# Shaping a minibinder for a Roizmanbacteria phosphohydrolase

How can a small protein grip a surface where oily side chains lie among charged ones? Covering nonpolar groups is favorable, but taking water from a charge is costly unless a partner replaces it. A helical face and nearby loops of a phosphohydrolase from Candidatus Roizmanbacteria pose this problem for a 66-residue minibinder.

Target sequence: MTFTPLIHKSITLATRVHQNQTRKGKDVPYITHPLAVGLILARVTNDENIICAGILHDTIEDCEPYGSVIKEFLEKEFNGEIAQMVNAVTEQDKTLPWMERKMAALSHIKDMDHDSLLVKSADVLHNLVELNEDIKTHGDEVFSKFNASKADTIKRYSKLIPEIKKAWDKNPLISDLEIALEQLLA

Starting binder: MSEEILKLIEKIFDFIDKDPYLTKEERKELKKYLKELKEKYKKNNDDEGMKEQLFDMLKQLLFGQV

A model of the two together, with the target as the first chain:
Amino acid sequence: MTFTPLIHKSITLATRVHQNQTRKGKDVPYITHPLAVGLILARVTNDENIICAGILHDTIEDCEPYGSVIKEFLEKEFNGEIAQMVNAVTEQDKTLPWMERKMAALSHIKDMDHDSLLVKSADVLHNLVELNEDIKTHGDEVFSKFNASKADTIKRYSKLIPEIKKAWDKNPLISDLEIALEQLLA
Amino acid sequence: MSEEILKLIEKIFDFIDKDPYLTKEERKELKKYLKELKEKYKKNNDDEGMKEQLFDMLKQLLFGQV
Repeated sequence: MTFTPLIHKSITLATRVHQNQTRKGKDVPYITHPLAVGLILARVTNDENIICAGILHDTIEDCEPYGSVIKEFLEKEFNGEIAQMVNAVTEQDKTLPWMERKMAALSHIKDMDHDSLLVKSADVLHNLVELNEDIKTHGDEVFSKFNASKADTIKRYSKLIPEIKKAWDKNPLISDLEIALEQLLA
Repeated sequence: MSEEILKLIEKIFDFIDKDPYLTKEERKELKKYLKELKEKYKKNNDDEGMKEQLFDMLKQLLFGQV
């Protein structure tokens, strides 16, 4: 992986956008998640656009009725491929209950191109690895901070990871996702 | 008026309020300017002109200050 000016620019934007956010339920800067996603992607691709999209993937999540304008901004400041991947991995309707939003995201997987799916896979992997480590440290009490029970969370990942594999069986993150899921189930 | 553009204006207000690198005077000046842009947009309804101005402002806020 080559560290490029475009990757630096994506880190700069994500850092400013997320500068006052924390990870849900804990006092950890939100920026750690985009950076971890970027790191995961950098291990499996040399495509700077995919890495940038991973770093930027949450920058438009809070932009629901103005998503097309923010996508246009990303197109101008980066390029169309990055903007399309960020848009493809962004949940579009925040007014729905948590489970319905996650089921809508699940149905979207089958239509994703491989580059967007790789970004999604890295996002899922970091979230799942982080969750597994948080459970090791604090036990199931971590779920008291979430919108979903442990059982619902297990149900979601148990459906999502096979759908990712079905959509792209040669996805280089599948083995990591399956290992992380096995740990959650253990 | 585009709801998406109005939401972007509010997002930029929030960025200005929360930016730790702006002085109190810079914050006041930027908020005043953005308020004037919003009022002009209400009158002229020029979506493309407003997007261009907001993108320039957002670019400077996110990249020119770091």

Every structure and every change in binding described here comes from computation, not measurement. Each step mutates the incumbent, the best design so far, and is compared with it.

## Step 1: Lys11Phe

Problem: What does Lys11Phe do in the binder's first helix?

Solution: The mutant is expected to be a stronger binder and becomes the incumbent. Lysine only grazes the target's Asp62 and Tyr66, whereas phenylalanine rests against its Cys63, Tyr66 and Ile70. The ring probably helps by covering this largely nonpolar patch.

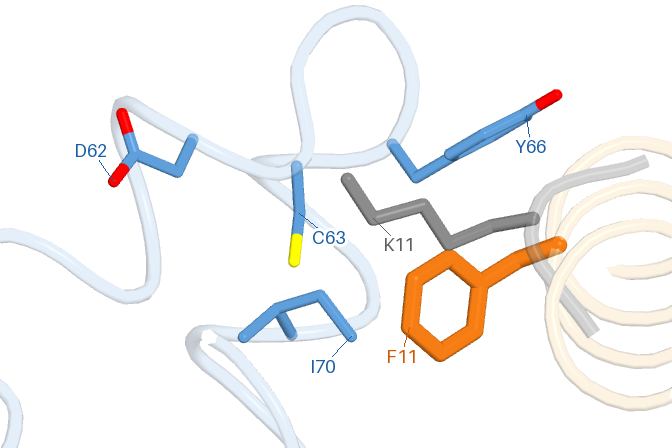
Lys11Phe near target Cys63, Tyr66 and Ile70, with the old side chain gray, the new one orange and target residues blue. Only one of the repeated predictions is pictured each time, with dashes for its possible hydrogen bonds; a bond that most other predictions lack is treated as absent in the text.

## Step 2: Phe63His

Problem: How does Phe63His, in the binder's third helix, affect binding?

Solution: Predicted binding is reduced, so phenylalanine stays. It lies against the target's Lys9, Thr12, Leu13 and Glu77, while histidine merely brushes the target's Arg16. A smaller, more polar ring seems a poor match for the carbon-rich parts of these side chains.

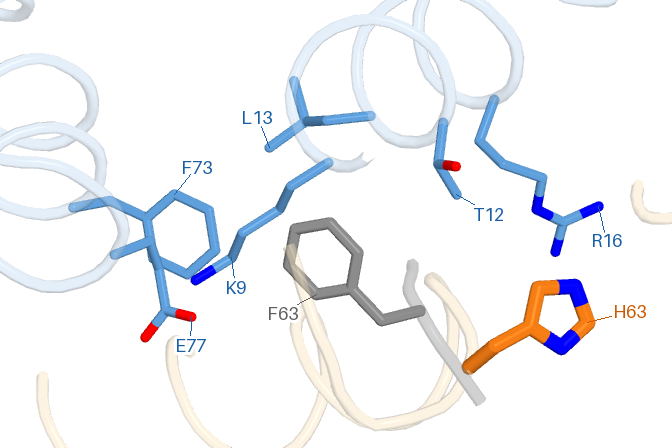
Phe63His with target Lys9, Thr12, Leu13, Arg16 and Glu77.

## Step 3: Leu62Ser

Problem: What follows from Leu62Ser at the neighboring binder position?

Solution: Predicted binding is essentially unchanged, and the incumbent stands. Leucine packs against the target's Leu13 and Phe73, while serine makes only glancing contact. Binder Phe15 gains contact with target Val17, which may compensate, or the leucine may simply contribute little.

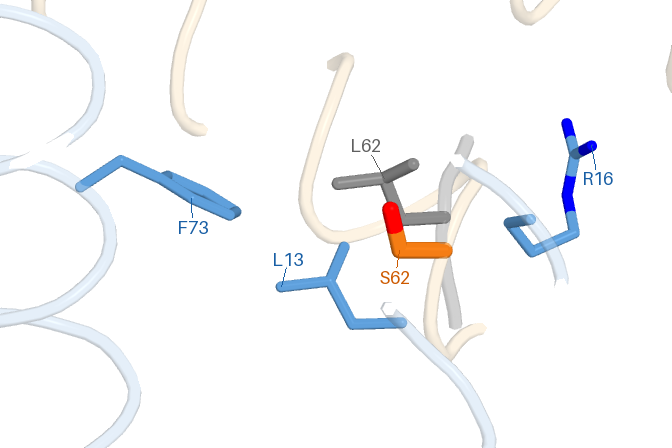
Leu62Ser with target Leu13, Arg16 and Phe73.

## Step 4: Phe63Asn

Problem: How does the binder fare with Phe63Asn?

Solution: The predicted effect is negative, and the mutation is dropped. Asparagine keeps no lasting contact with the target. Its short, polar side chain apparently cannot replace the ring's cover over target Thr12 and Leu13.

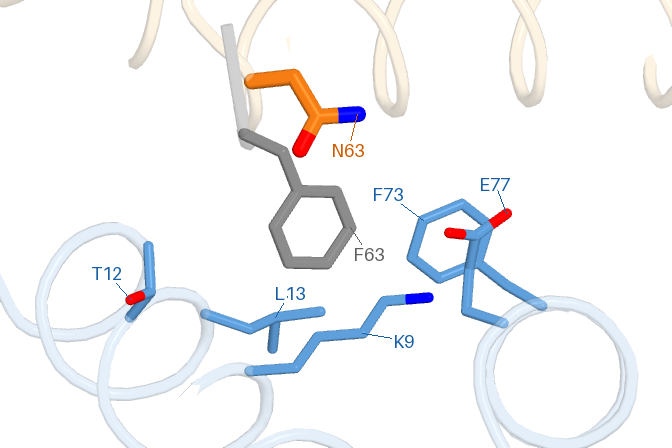
Phe63Asn with target Lys9, Thr12, Leu13 and Glu77.

## Step 5: Asp19Asn

Problem: What happens when Asp19Asn removes a charge from the loop after the binder's first helix?

Solution: This is predicted to weaken binding, so aspartate stays. Its salt bridge with target Arg16 gives way to a faint contact with target Gln19. Binder Leu61 also loses its backbone hydrogen bond to that arginine. Since the two side chains are similar in shape, charge is the likely difference.

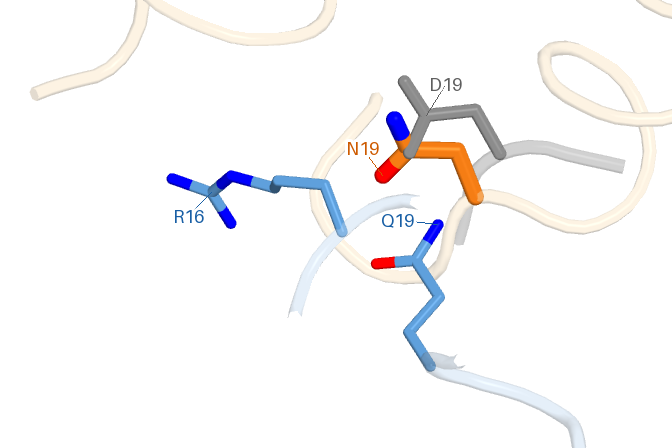
Asp19Asn with target Arg16 and Gln19.

## Step 6: Phe63Lys

Problem: What does Phe63Lys, a long, charged replacement, do?

Solution: The mutant is expected to be a weaker binder and is set aside. Lysine could in principle pair with target Glu77, but it settles on no partner and the ring's packing is lost. This again suggests a need for nonpolar surface.

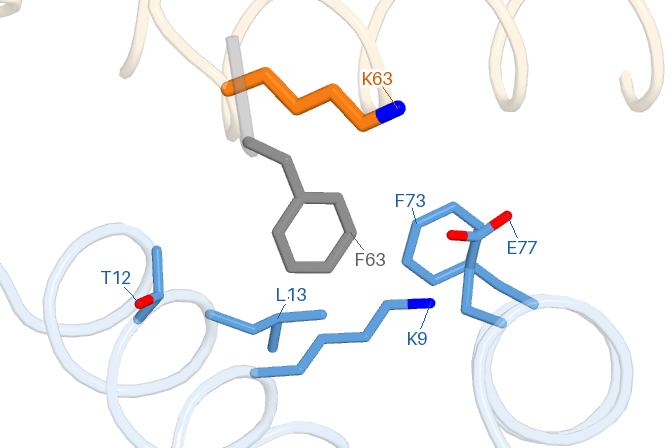
Phe63Lys with target Lys9, Thr12, Leu13 and Glu77.

## Step 7: Lys59Ala

Problem: What comes of Lys59Ala, which shortens a side chain in the third helix?

Solution: Predicted binding stays about level, and lysine is retained. Alanine still touches target Phe73 but no longer reaches target Glu77. A new salt bridge between binder Asp56 and target Lys76 may offset any loss.

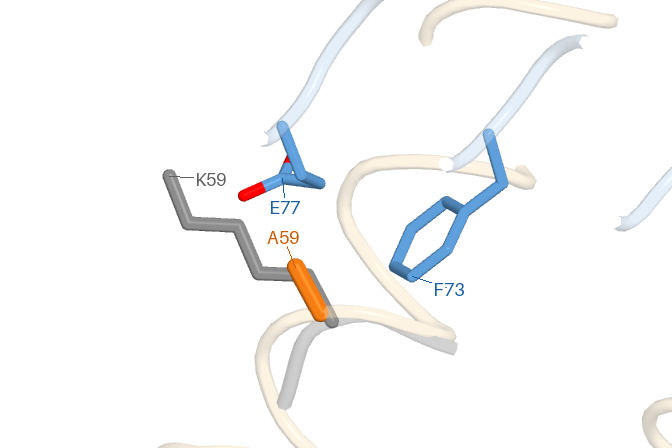
Lys59Ala with target Phe73 and Glu77.

## Step 8: Asp19Trp

Problem: How does Asp19Trp, a large ring in the binder's loop, change matters?

Solution: Predicted binding is reduced, and the incumbent remains. Tryptophan leans on target Gln19 but gives up the salt bridge to target Arg16. As with asparagine, the missing negative charge is the probable cause.

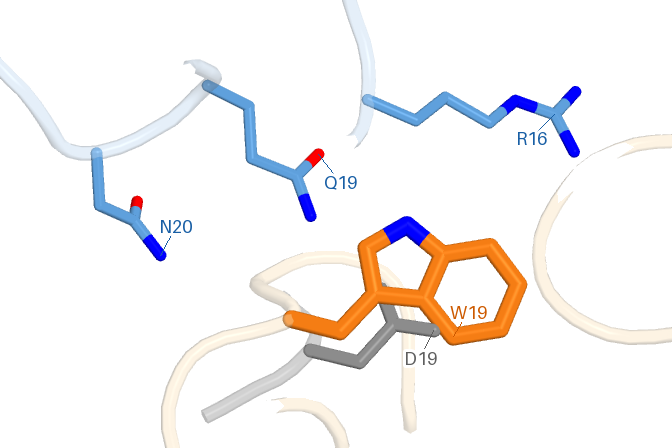
Asp19Trp with target Arg16, Gln19 and Asn20.

## Step 9: Leu62Lys

Problem: What is the effect of Leu62Lys in the third helix?

Solution: The predicted effect is strongly negative, and leucine stays. The binder can no longer be placed reliably, so no new contacts can be described. Lysine would plausibly push a charge toward the target's oily Leu13 and Phe73 and its positive Arg16, a problem that small, neutral serine avoids.

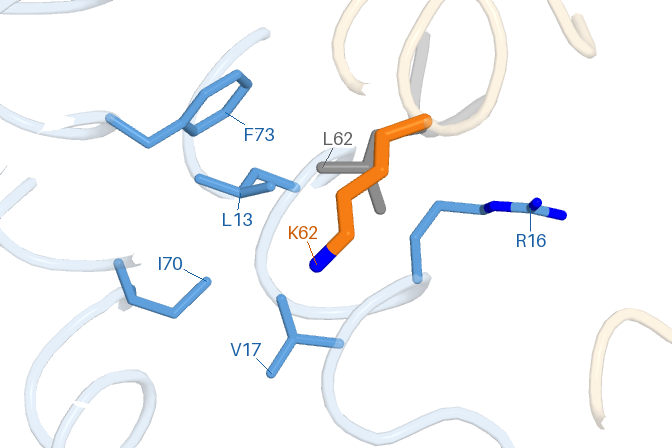
Leu62Lys with target Leu13, Arg16 and Phe73.

## Step 10: Lys18Asn and Phe55Tyr

Problem: What do Lys18Asn in the first helix and Phe55Tyr in the third do together?

Solution: The pair is predicted to strengthen binding, and both enter the incumbent. Binder position 18 keeps its backbone hydrogen bond to target Asn20. Tyrosine preserves the ring's packing on target Phe73 and Lys76, leaves target Glu72, and hydrogen-bonds to target Glu77. A hydroxyl suits this charged border, but neither mutation is tested alone, so neither can take the credit.

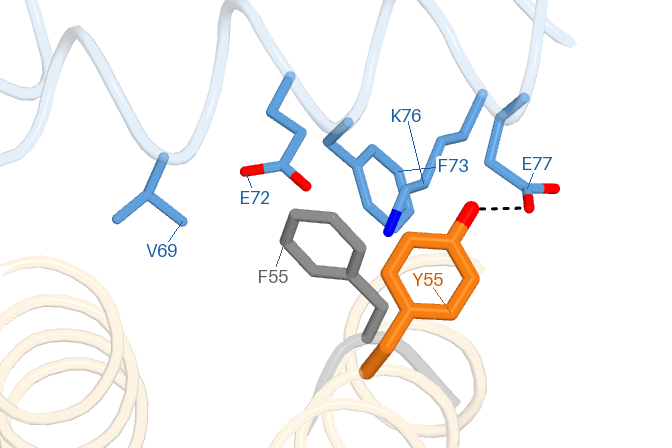
Phe55Tyr with target Glu72, Phe73, Lys76 and Glu77.

## Step 11: Lys59Tyr

Problem: How does the incumbent respond to Lys59Tyr?

Solution: The predicted effect is about neutral, and the mutation is not kept. Lysine's salt bridge to target Glu77, present in this incumbent, is exchanged for packing on target Phe73 and Glu77. Binder Tyr55 also loses its hydrogen bond to Glu77. The new packing may balance these losses.

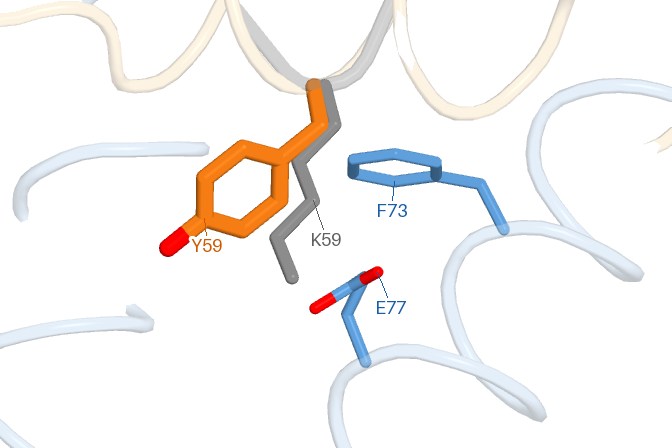
Lys59Tyr with target Phe73 and Glu77.

## Step 12: Phe11Leu and Lys59His

Problem: What results from combining Phe11Leu with Lys59His?

Solution: This double mutant is expected to be a weaker binder, so neither change is kept. Leucine holds the target's Tyr66 and Ile70 but lets go of its Cys63 and Val69. Histidine replaces the salt bridge to target Glu77 with a hydrogen bond. This step alone cannot say which matters.

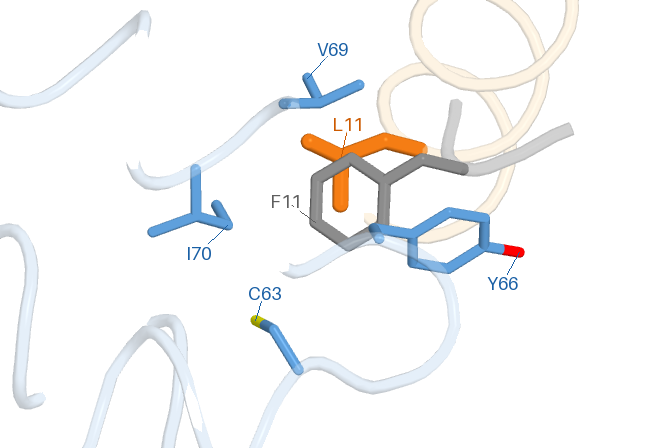
Phe11Leu with target Cys63, Tyr66, Val69 and Ile70.

## Step 13: Lys7Asp and Phe63Ile

Problem: How do Lys7Asp in the first helix and Phe63Ile in the third fare together?

Solution: Predicted binding is roughly unchanged, and the incumbent stands. Aspartate rests on target Tyr66, which lysine only skims. Isoleucine loses target Lys9 but keeps the target's Thr12, Leu13, Phe73 and Glu77. Nonpolar bulk may therefore matter more than aromaticity at binder position 63, although the two mutations could mask each other.

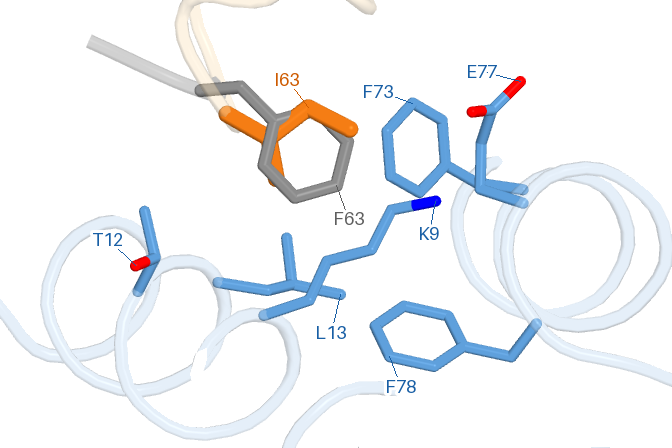
Phe63Ile with target Thr12, Leu13, Phe73 and Glu77.

## Step 14: Lys59His

Problem: What does Lys59His do alone?

Solution: It leaves predicted binding much the same and is not adopted. Histidine hydrogen-bonds to target Glu77 in place of the salt bridge, which appears dispensable. This points to Phe11Leu as the likely cause of the loss in step 12, perhaps because leucine covers less of the patch.

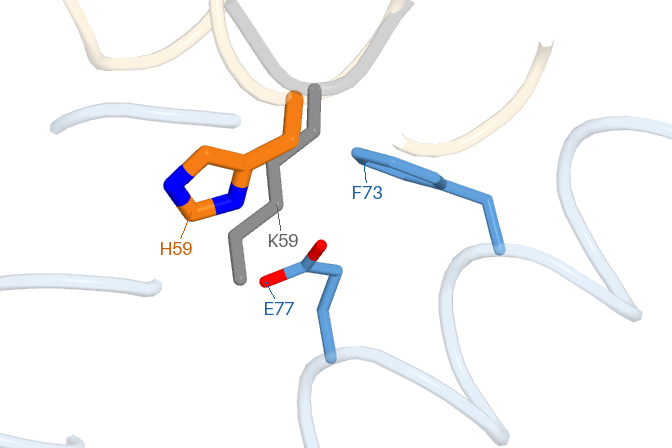
Lys59His with target Phe73 and Glu77.

## Step 15: Asp14Lys

Problem: What happens when Asp14Lys reverses a charge in the first helix?

Solution: Predicted binding is about unchanged, so aspartate stays. Both side chains lie against target Tyr66, a neutral partner that probably cares little about the sign of the charge. Binder Tyr55 switches its hydrogen bond from target Glu77 to Glu72.

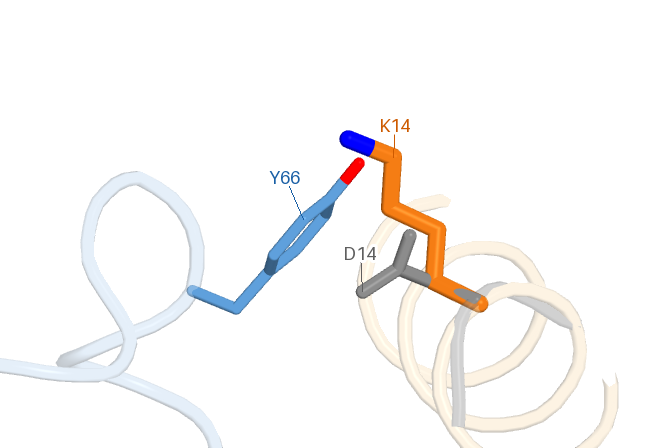
Asp14Lys with target Tyr66.

## Step 16: Lys7Phe

Problem: What does Lys7Phe do in the first helix?

Solution: It is predicted to weaken binding and is discarded. Phenylalanine packs against the target's Pro65 and Tyr66, where lysine makes only light contact, and nothing is lost elsewhere. The contacts do not explain this result.

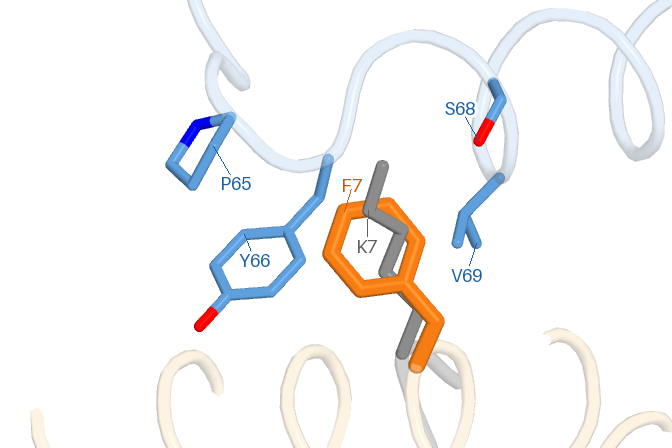
Lys7Phe with target Pro65, Tyr66, Ser68 and Val69.

## Step 17: Leu8Val

Problem: How does Leu8Val, a smaller branched side chain in the first helix, affect binding?

Solution: Predicted binding is improved, and the mutant becomes the incumbent. Valine nestles against target Val69, which leucine hardly reaches. Binder Tyr55 also comes to rest on the target's Val69 and Glu72, giving up its hydrogen bond to Glu77. The shorter side chain may let both helices settle around Val69.

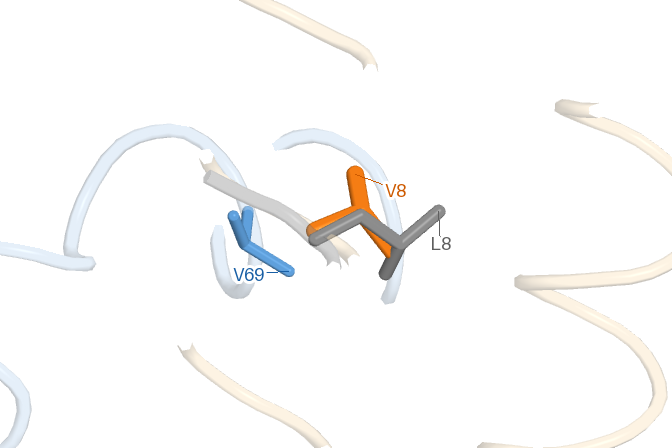
Leu8Val with target Val69.

## The resulting design

The best design overall carries Leu8Val, Lys11Phe, Lys18Asn and Phe55Tyr. It is expected to be a much stronger binder than the starting design, and its interface is modelled with confidence.

Final binder: MSEEILKVIEFIFDFIDNDPYLTKEERKELKKYLKELKEKYKKNNDDEGMKEQLYDMLKQLLFGQV

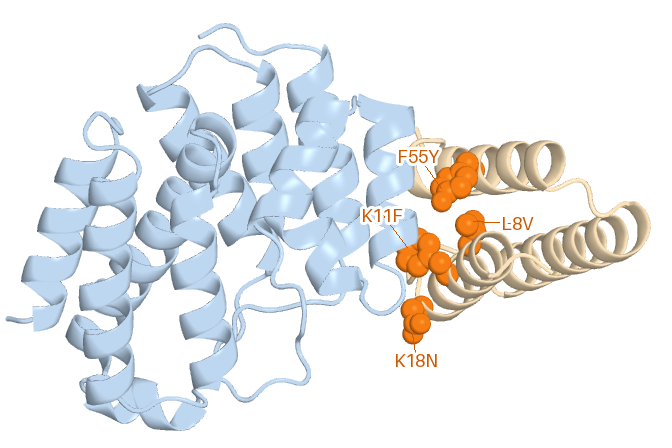
The final complex, with the target pale blue, the binder pale orange and side chains that differ from the start as orange spheres.

## What does this target want from a binder?

The predictions favor well-fitted nonpolar cover on two patches. Binder position 11 does best with a broad ring over the target's Cys63, Tyr66, Val69 and Ile70, supported by a compact valine at 8. Position 63 needs nonpolar bulk against target Thr12 and Leu13, from phenylalanine or possibly isoleucine.

They also favor a negative charge at binder position 19, facing target Arg16. Tyrosine at 55 fits against target Phe73 and Lys76, though its predicted benefit is inseparable from Lys18Asn and its hydrogen bond to target Glu77 is absent from the final design. Binder positions 14 and 59 tolerate every replacement tried.

The predictions argue against polar or charged side chains at binder position 63, neutral ones at 19, phenylalanine at 7 and, above all, lysine at 62, where serine is tolerated.